# Fitting a nanobody to a helical face of a HEPN domain protein

How can a binder cover aromatic rings and aliphatic side chains while accommodating the charges beside them? That was the problem posed by a largely helical site on a HEPN domain-containing protein from unclassified Roseateles, where tyrosines, histidines and valines lay among arginines.

The target: MPVTDKQLKRSAEGLAGEARDEAGRRSAISRVYYAAYHRCLRWERSLPAMSPARTRGGVHRQLIARLQTPDVECDSVLAERSRRLGQLLEDQFRRRVDADYHLQASLSASELDDQLSAAREVFEKCAAPNT

The starting nanobody: QVQLVESGGGLVQAGGSLRLSCAASGSISSIKTMGWYRQAPGKQRELVAAIDPFGITQYADSVKGRFTLSRDNAKNTVYLQMNSLKPEDTAVYYCNVEIIGDYWGQGTQVTVSS

The predicted pose of the binder on its target:
Amino acid sequence: MPVTDKQLKRSAEGLAGEARDEAGRRSAISRVYYAAYHRCLRWERSLPAMSPARTRGGVHRQLIARLQTPDVECDSVLAERSRRLGQLLEDQFRRRVDADYHLQASLSASELDDQLSAAREVFEKCAAPNT
Amino acid sequence: QVQLVESGGGLVQAGGSLRLSCAASGSISSIKTMGWYRQAPGKQRELVAAIDPFGITQYADSVKGRFTLSRDNAKNTVYLQMNSLKPEDTAVYYCNVEIIGDYWGQGTQVTVSS
């Protein structure tokens, strides 16, 4: 594999530490999202069944929808974790859209910190034992 | 606005190969994730393959090892190389690109005969 989600996360954290202007912060926000996205995608493969949720959007919205609507075979612990991961990823997706596409809007100073905090929780929850 | 031009579909025998391409044009400076979905009659549209701006690919389990997605950033084009085709791969294949929302192509028919 050319790149892992852990390598993406490390790269994104490096960009965040080097950011000196809004363009740098936007780049870090975007890279942090993709790291969290791929981590959630890998975590989802460990579930007893894939969520039946479907949406009209592409792969990002599809994953978020699946995480927020866990399959009935998920026990309450997995279902609650799945819904939390879906909310974290949705929040990060919205920040990524702002960073990537809303070029004329100003991002608040806390957006990068919030993005980093959300991604750390994603990685922690995905690494937690499923038992 | 973004325009998508899909090509490369057609009729092919089982075990054969096809290469789909999707060229994006228009207001395309912000395209991030590109990919292919498919829909067979009476079924829901499903992911086939997607590639993000960092080159990370995602494949449906049913196509892993047989299909390869690649991206030419200079041409804003993705290619889906489909090898070892099976009758169950018969579907309309839709290109998808992400900008602020998702843009979909009109679809290209792939028919695999036994």

All structures and outcomes here were predicted by a structural model, so they are plausible but experimentally untested. Numbering runs sequentially along each chain, without an antibody scheme. Each mutant was made from the best design so far, the parent.

## 1. S30F/N96Q

The binder's S30, in CDR1, grazed target Y101, and its N96, in CDR3, grazed target G58. Predicted binding became far weaker. The mutant could not be placed reliably, leaving no contacts to explain why.

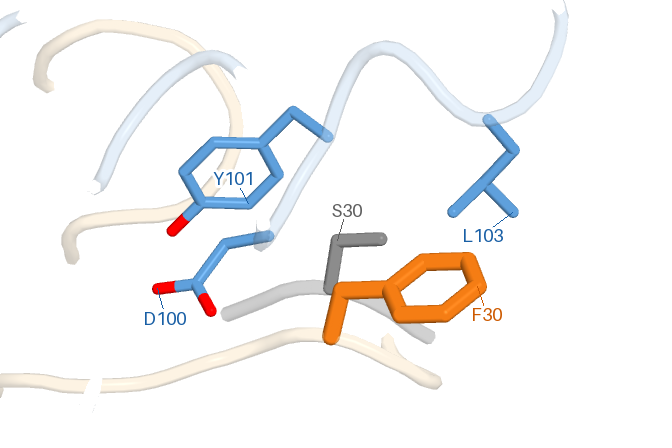
S30F near target D100, Y101 and L103, with the old side chain gray, the new one orange and target residues blue. Each close-up shows one of several predicted models, with close polar atoms joined by dashes; a bond that most other predictions lack is treated as absent in the text.

## 2. I99M

In CDR3, I99 lay against target Y101 and hydrogen-bonded to it through the backbone. Methionine was predicted to improve binding greatly, and this mutant became the parent.

M99 kept the packing without that hydrogen bond, and binder E98 lost its salt bridge to target R96. But in CDR1, S29 now met target Y101, while I31 touched target D100 and made a backbone hydrogen bond to Y101. The flexible, unbranched side chain may have let both loops settle around the tyrosine.

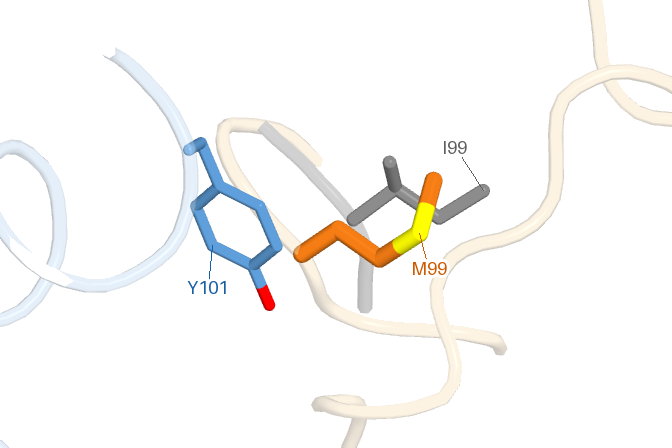
I99M beside target Y101.

## 3. I100E/G101R

Next along CDR3, I100 touched target V97 and Y101, its backbone bonding to target R61, which the binder's G101 only brushed. Predicted binding was stronger, and both mutations were carried forward.

E100 still lay against target Y101, R101 found no lasting partner, and framework W104 gained a hydrogen bond to the backbone of target R56. The loop may have shifted favorably, though neither mutation could be credited alone.

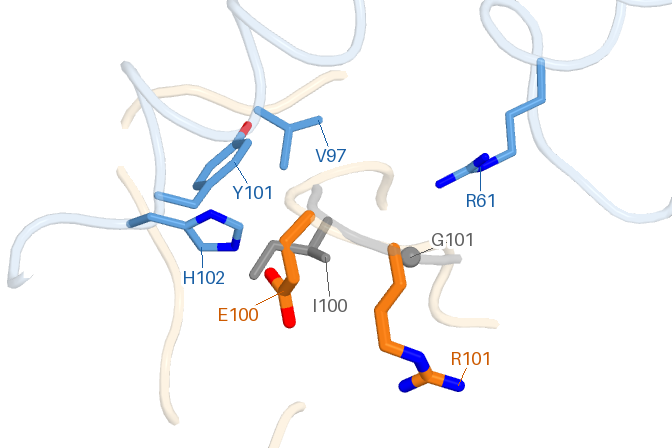
I100E/G101R with target R61, V97, Y101 and H102.

## 4. P53S

Over in CDR2, P53 rested on target Y34. Serine was predicted to impair binding severely. It made no stable contact, and binder I31 lost its hold on target D100 and Y101, although its CDR1 neighbors gained contacts there. Losing the packing on Y34 without a local replacement probably mattered.

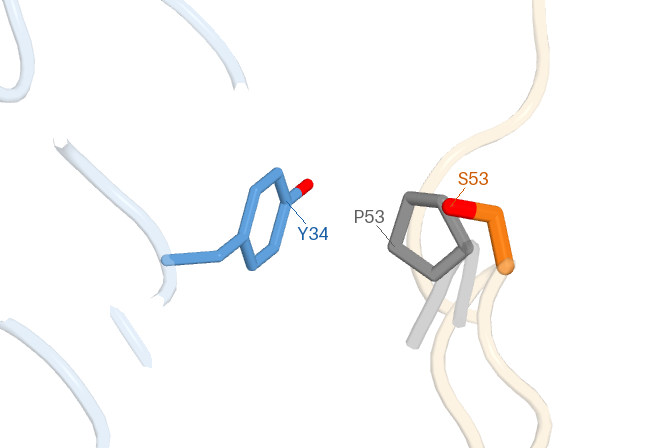
P53S beside target Y34.

## 5. A50R

The small A50 of CDR2 sat against target V59. With arginine, predicted binding was much weaker. R50 kept that contact and hydrogen-bonded to target H60, but the bonds from binder T33 to H60 and from binder D52 to target H38 disappeared. Its bulk likely disrupted this polar network.

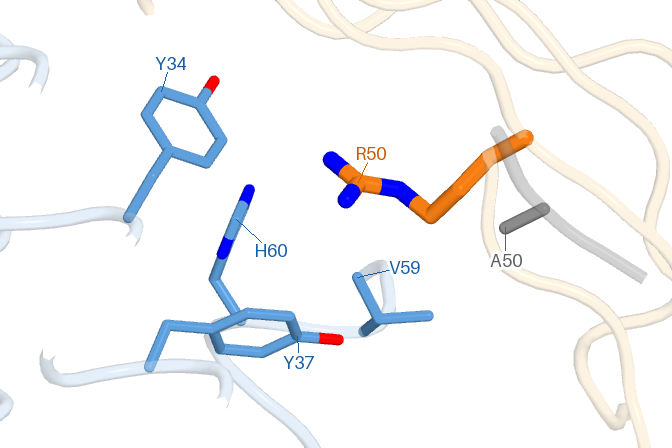
A50R among target Y34, Y37, V59 and H60.

## 6. S30N/I56F

Binder S30 had no steady partner, while I56, in CDR2, touched target L8 and H38. The pair was predicted to impair binding.

N30 hydrogen-bonded to target D100 and Y101, and F56 additionally reached target V3 and T4. However, binder S29 and I31 lost their contacts around Y101, which perhaps outweighed the gains.

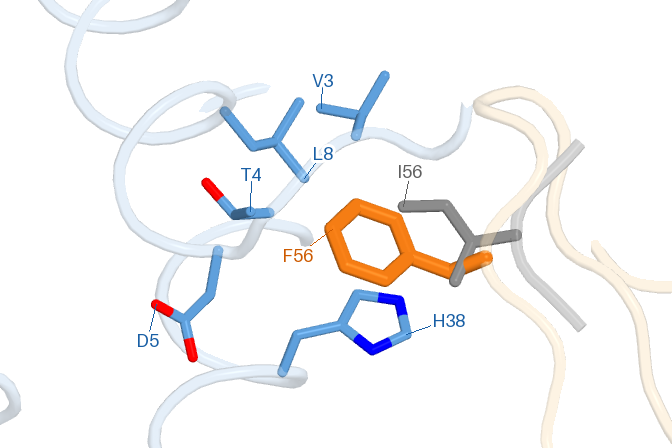
I56F with target V3, T4, D5, L8 and H38.

## 7. P53S/F54T

In CDR2, P53 and F54 both leaned on target Y34, and F54 also met target R31. Predicted binding weakened sharply. No trustworthy pose emerged, but the earlier result for P53S suggested that serine could account for the loss.

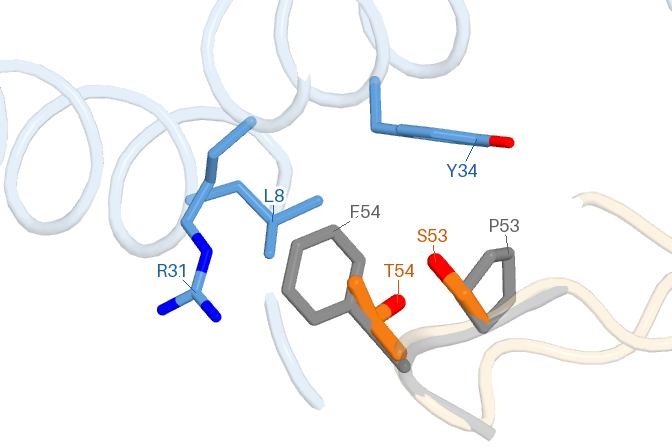
P53S/F54T laid onto the earlier design's pose, with target L8, R31 and Y34.

## 8. M99E

The parent's M99 packed against target Y101. Glutamate here was predicted to impair binding. It scarcely reached the ring, and binder I31 again lost its contacts. A carboxylate, which prefers water, probably suited this aromatic surface less than methionine did.

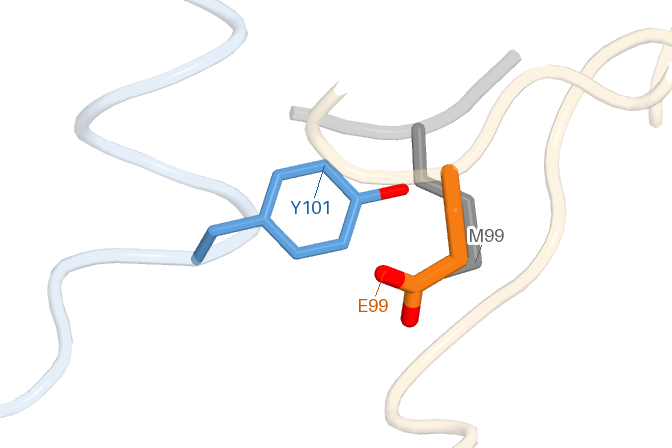
M99E beside target Y101.

## 9. K32M

K32, in CDR1, made only glancing contact with target Y101. Predicted binding was essentially unchanged, so the parent stayed. Methionine was equally peripheral, suggesting that the lysine's charge contributed little.

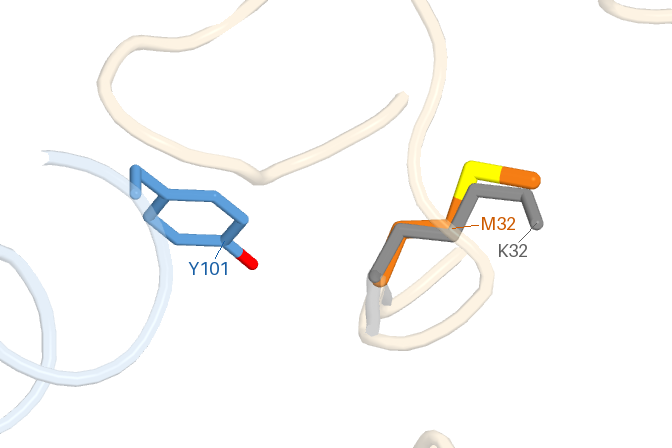
K32M near target Y101.

## 10. F54G

The ring of binder F54 covered target R31 and Y34. Removing it left predicted binding about the same, and the mutation was not kept. Glycine only skimmed R31, so the ring apparently offered little net benefit despite its contacts.

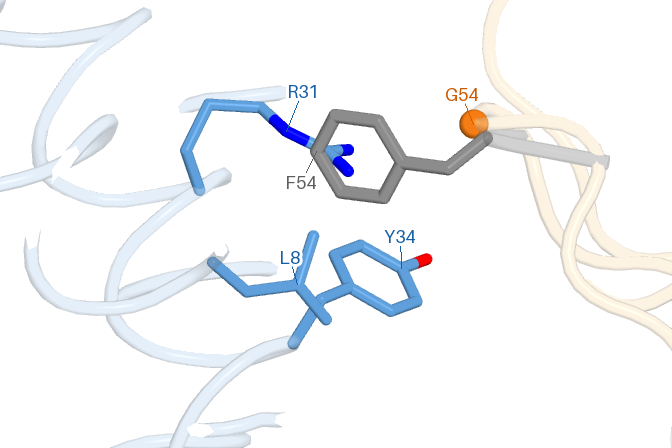
F54G with target L8, R31 and Y34.

## 11. D52T

D52, in CDR2, touched target Y34 and hydrogen-bonded to target H38. With threonine, predicted binding was weaker. T52 preserved both interactions and added packing against H38, so the contacts did not explain the result. Perhaps the histidine preferred a charged partner.

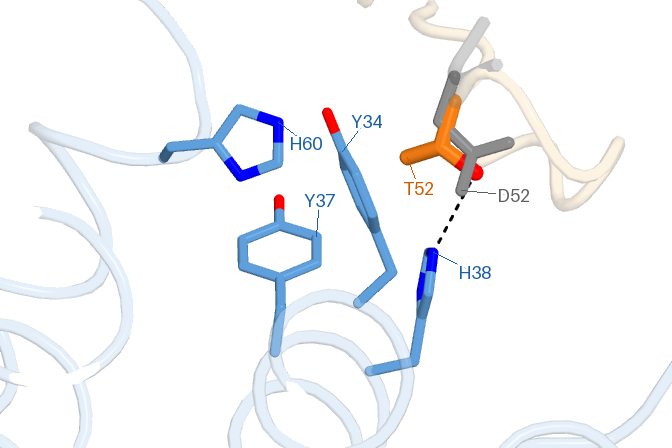
D52T among target Y34, Y37, H38 and H60.

## 12. P53L/N96I

Binder P53 sat on target Y34, while N96 hardly reached target G58. Together, the mutations were predicted to impair binding greatly. Both new residues kept similar contacts, but binder I31 let go of target D100 and Y101. Altered loop shape was a possible cause, and either mutation could have been responsible.

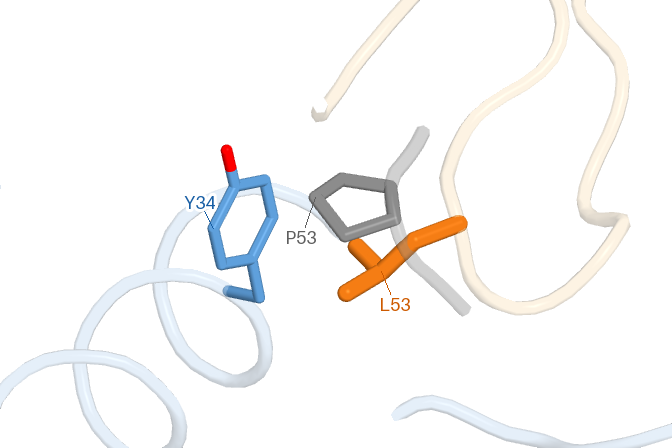
P53L beside target Y34.

## 13. K32M/F54T

Binder K32 brushed target Y101, and F54 lay across target R31 and Y34. This combination was predicted to improve binding and became the parent.

M32 remained peripheral, while T54 kept target Y34 and exchanged R31 for L8. Since K32M alone had been neutral, the compact threonine probably helped, either by itself or together with methionine.

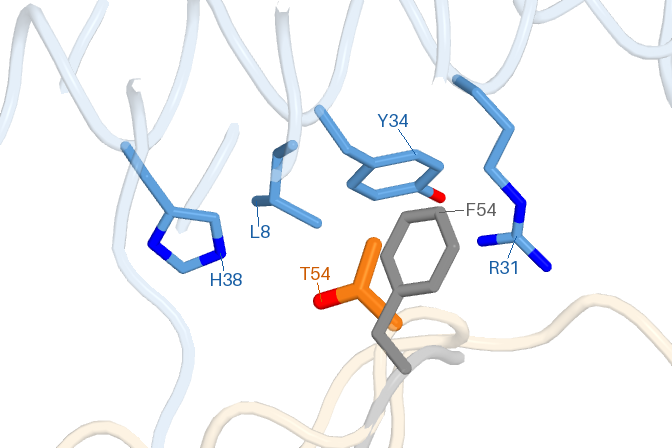
F54T with target L8, R31, Y34 and H38.

## 14. E98Y/R101E

In CDR3, E98 touched target H60 and now formed a salt bridge with target R61, which binder R101 grazed. Predicted binding was far weaker.

Y98 reached target F93 and R96 but offered R61 only a hydrogen bond, and E101 stayed marginal. Binder E100 also lost its backbone bond to R61. Poorer pairing with that arginine was a likely cause, though the mutations were not tested separately.

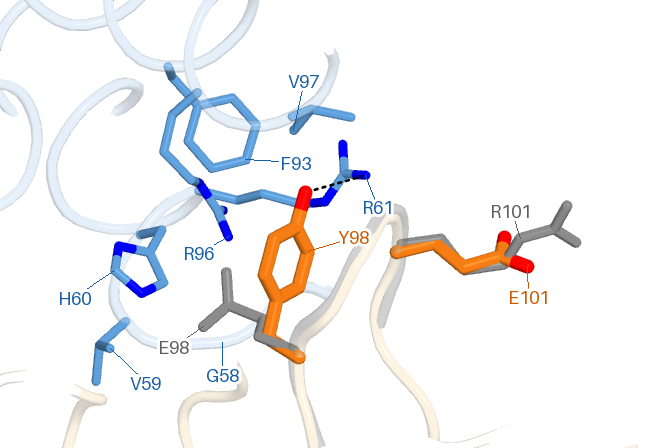
E98Y/R101E with target residues including H60, R61, F93 and R96.

## 15. I31E/P53T

Binder I31 touched target D100 and bonded through its backbone to target Y101, while P53 met target Y34. Predicted binding hardly moved, and the parent was retained.

E31 kept its predecessor's contacts and formed a salt bridge with target R31, but sat near the like charge of D100. T53 hydrogen-bonded to R31. These gains may have offset the repulsion and the loss of proline.

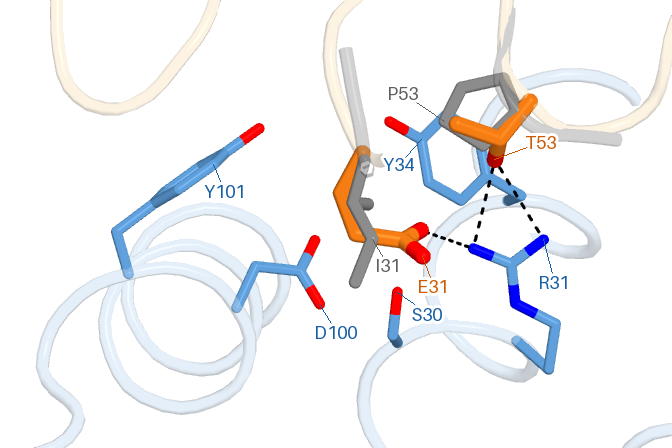
I31E/P53T with target S30, R31, Y34, D100 and Y101.

## 16. T54F/M99E

Binder T54 contacted target L8 and Y34, and M99 lay against target Y101. These mutations were predicted to impair binding severely.

F54 returned to target R31 and Y34, and E99 still touched Y101, but framework Y37 and W104 lost their packing on target V59 and G57, respectively. The outcome fitted the earlier hints favoring threonine at 54 and methionine at 99.

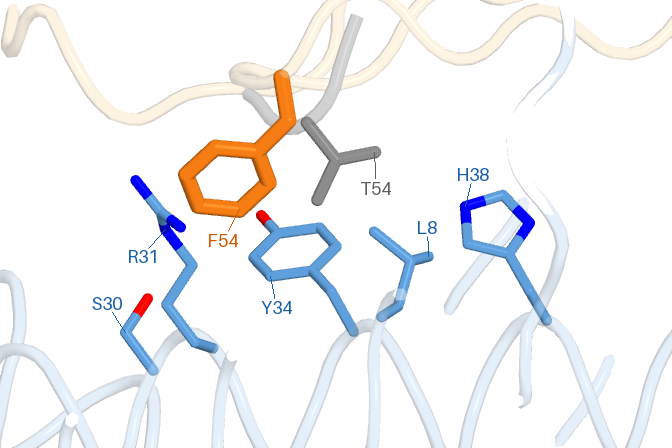
T54F with target L8, S30, R31, Y34 and H38.

## What this target wanted

The best design was mutant 13, carrying K32M/F54T/I99M/I100E/G101R. Its interface was modelled with confidence, and its predicted binding was far stronger than that of the starting nanobody.

Its sequence: QVQLVESGGGLVQAGGSLRLSCAASGSISSIMTMGWYRQAPGKQRELVAAIDPTGITQYADSVKGRFTLSRDNAKNTVYLQMNSLKPEDTAVYYCNVEMERDYWGQGTQVTVSS

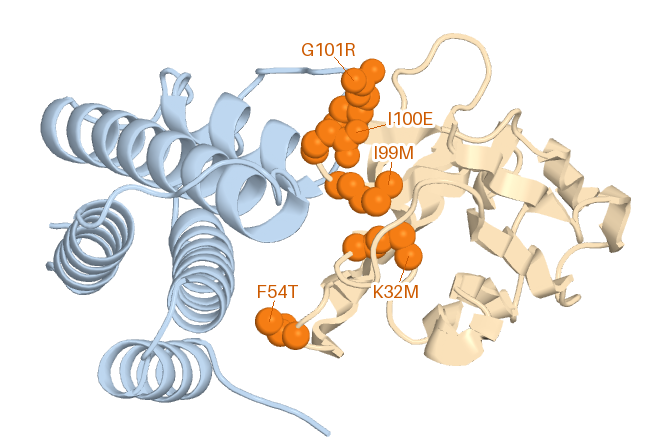
The final complex, with the target pale blue, the binder pale orange and side chains that differ from the start as orange spheres.

The predictions favored a binder that surrounded target Y101 with S29, the backbone of residue 31, E100 and a flexible, nonpolar methionine at 99. They favored acidic E98 and D102 facing target R61. Between these regions, binder Y37, L47, Q58 and a small A50 enclosed target V59, while T33 hydrogen-bonded to target H60. Against target Y34 and H38, the preferred CDR2 had aspartate at 52, proline at 53, compact threonine at 54 and aliphatic isoleucine at 56.

The predictions argued against arginine at 50, threonine at 52, serine at 53 and glutamate at 99. Changes at 30, 56, 96 and 98 also fared poorly, though only tested in pairs. Added contacts were generally not favored when they displaced those already holding the loops against the target.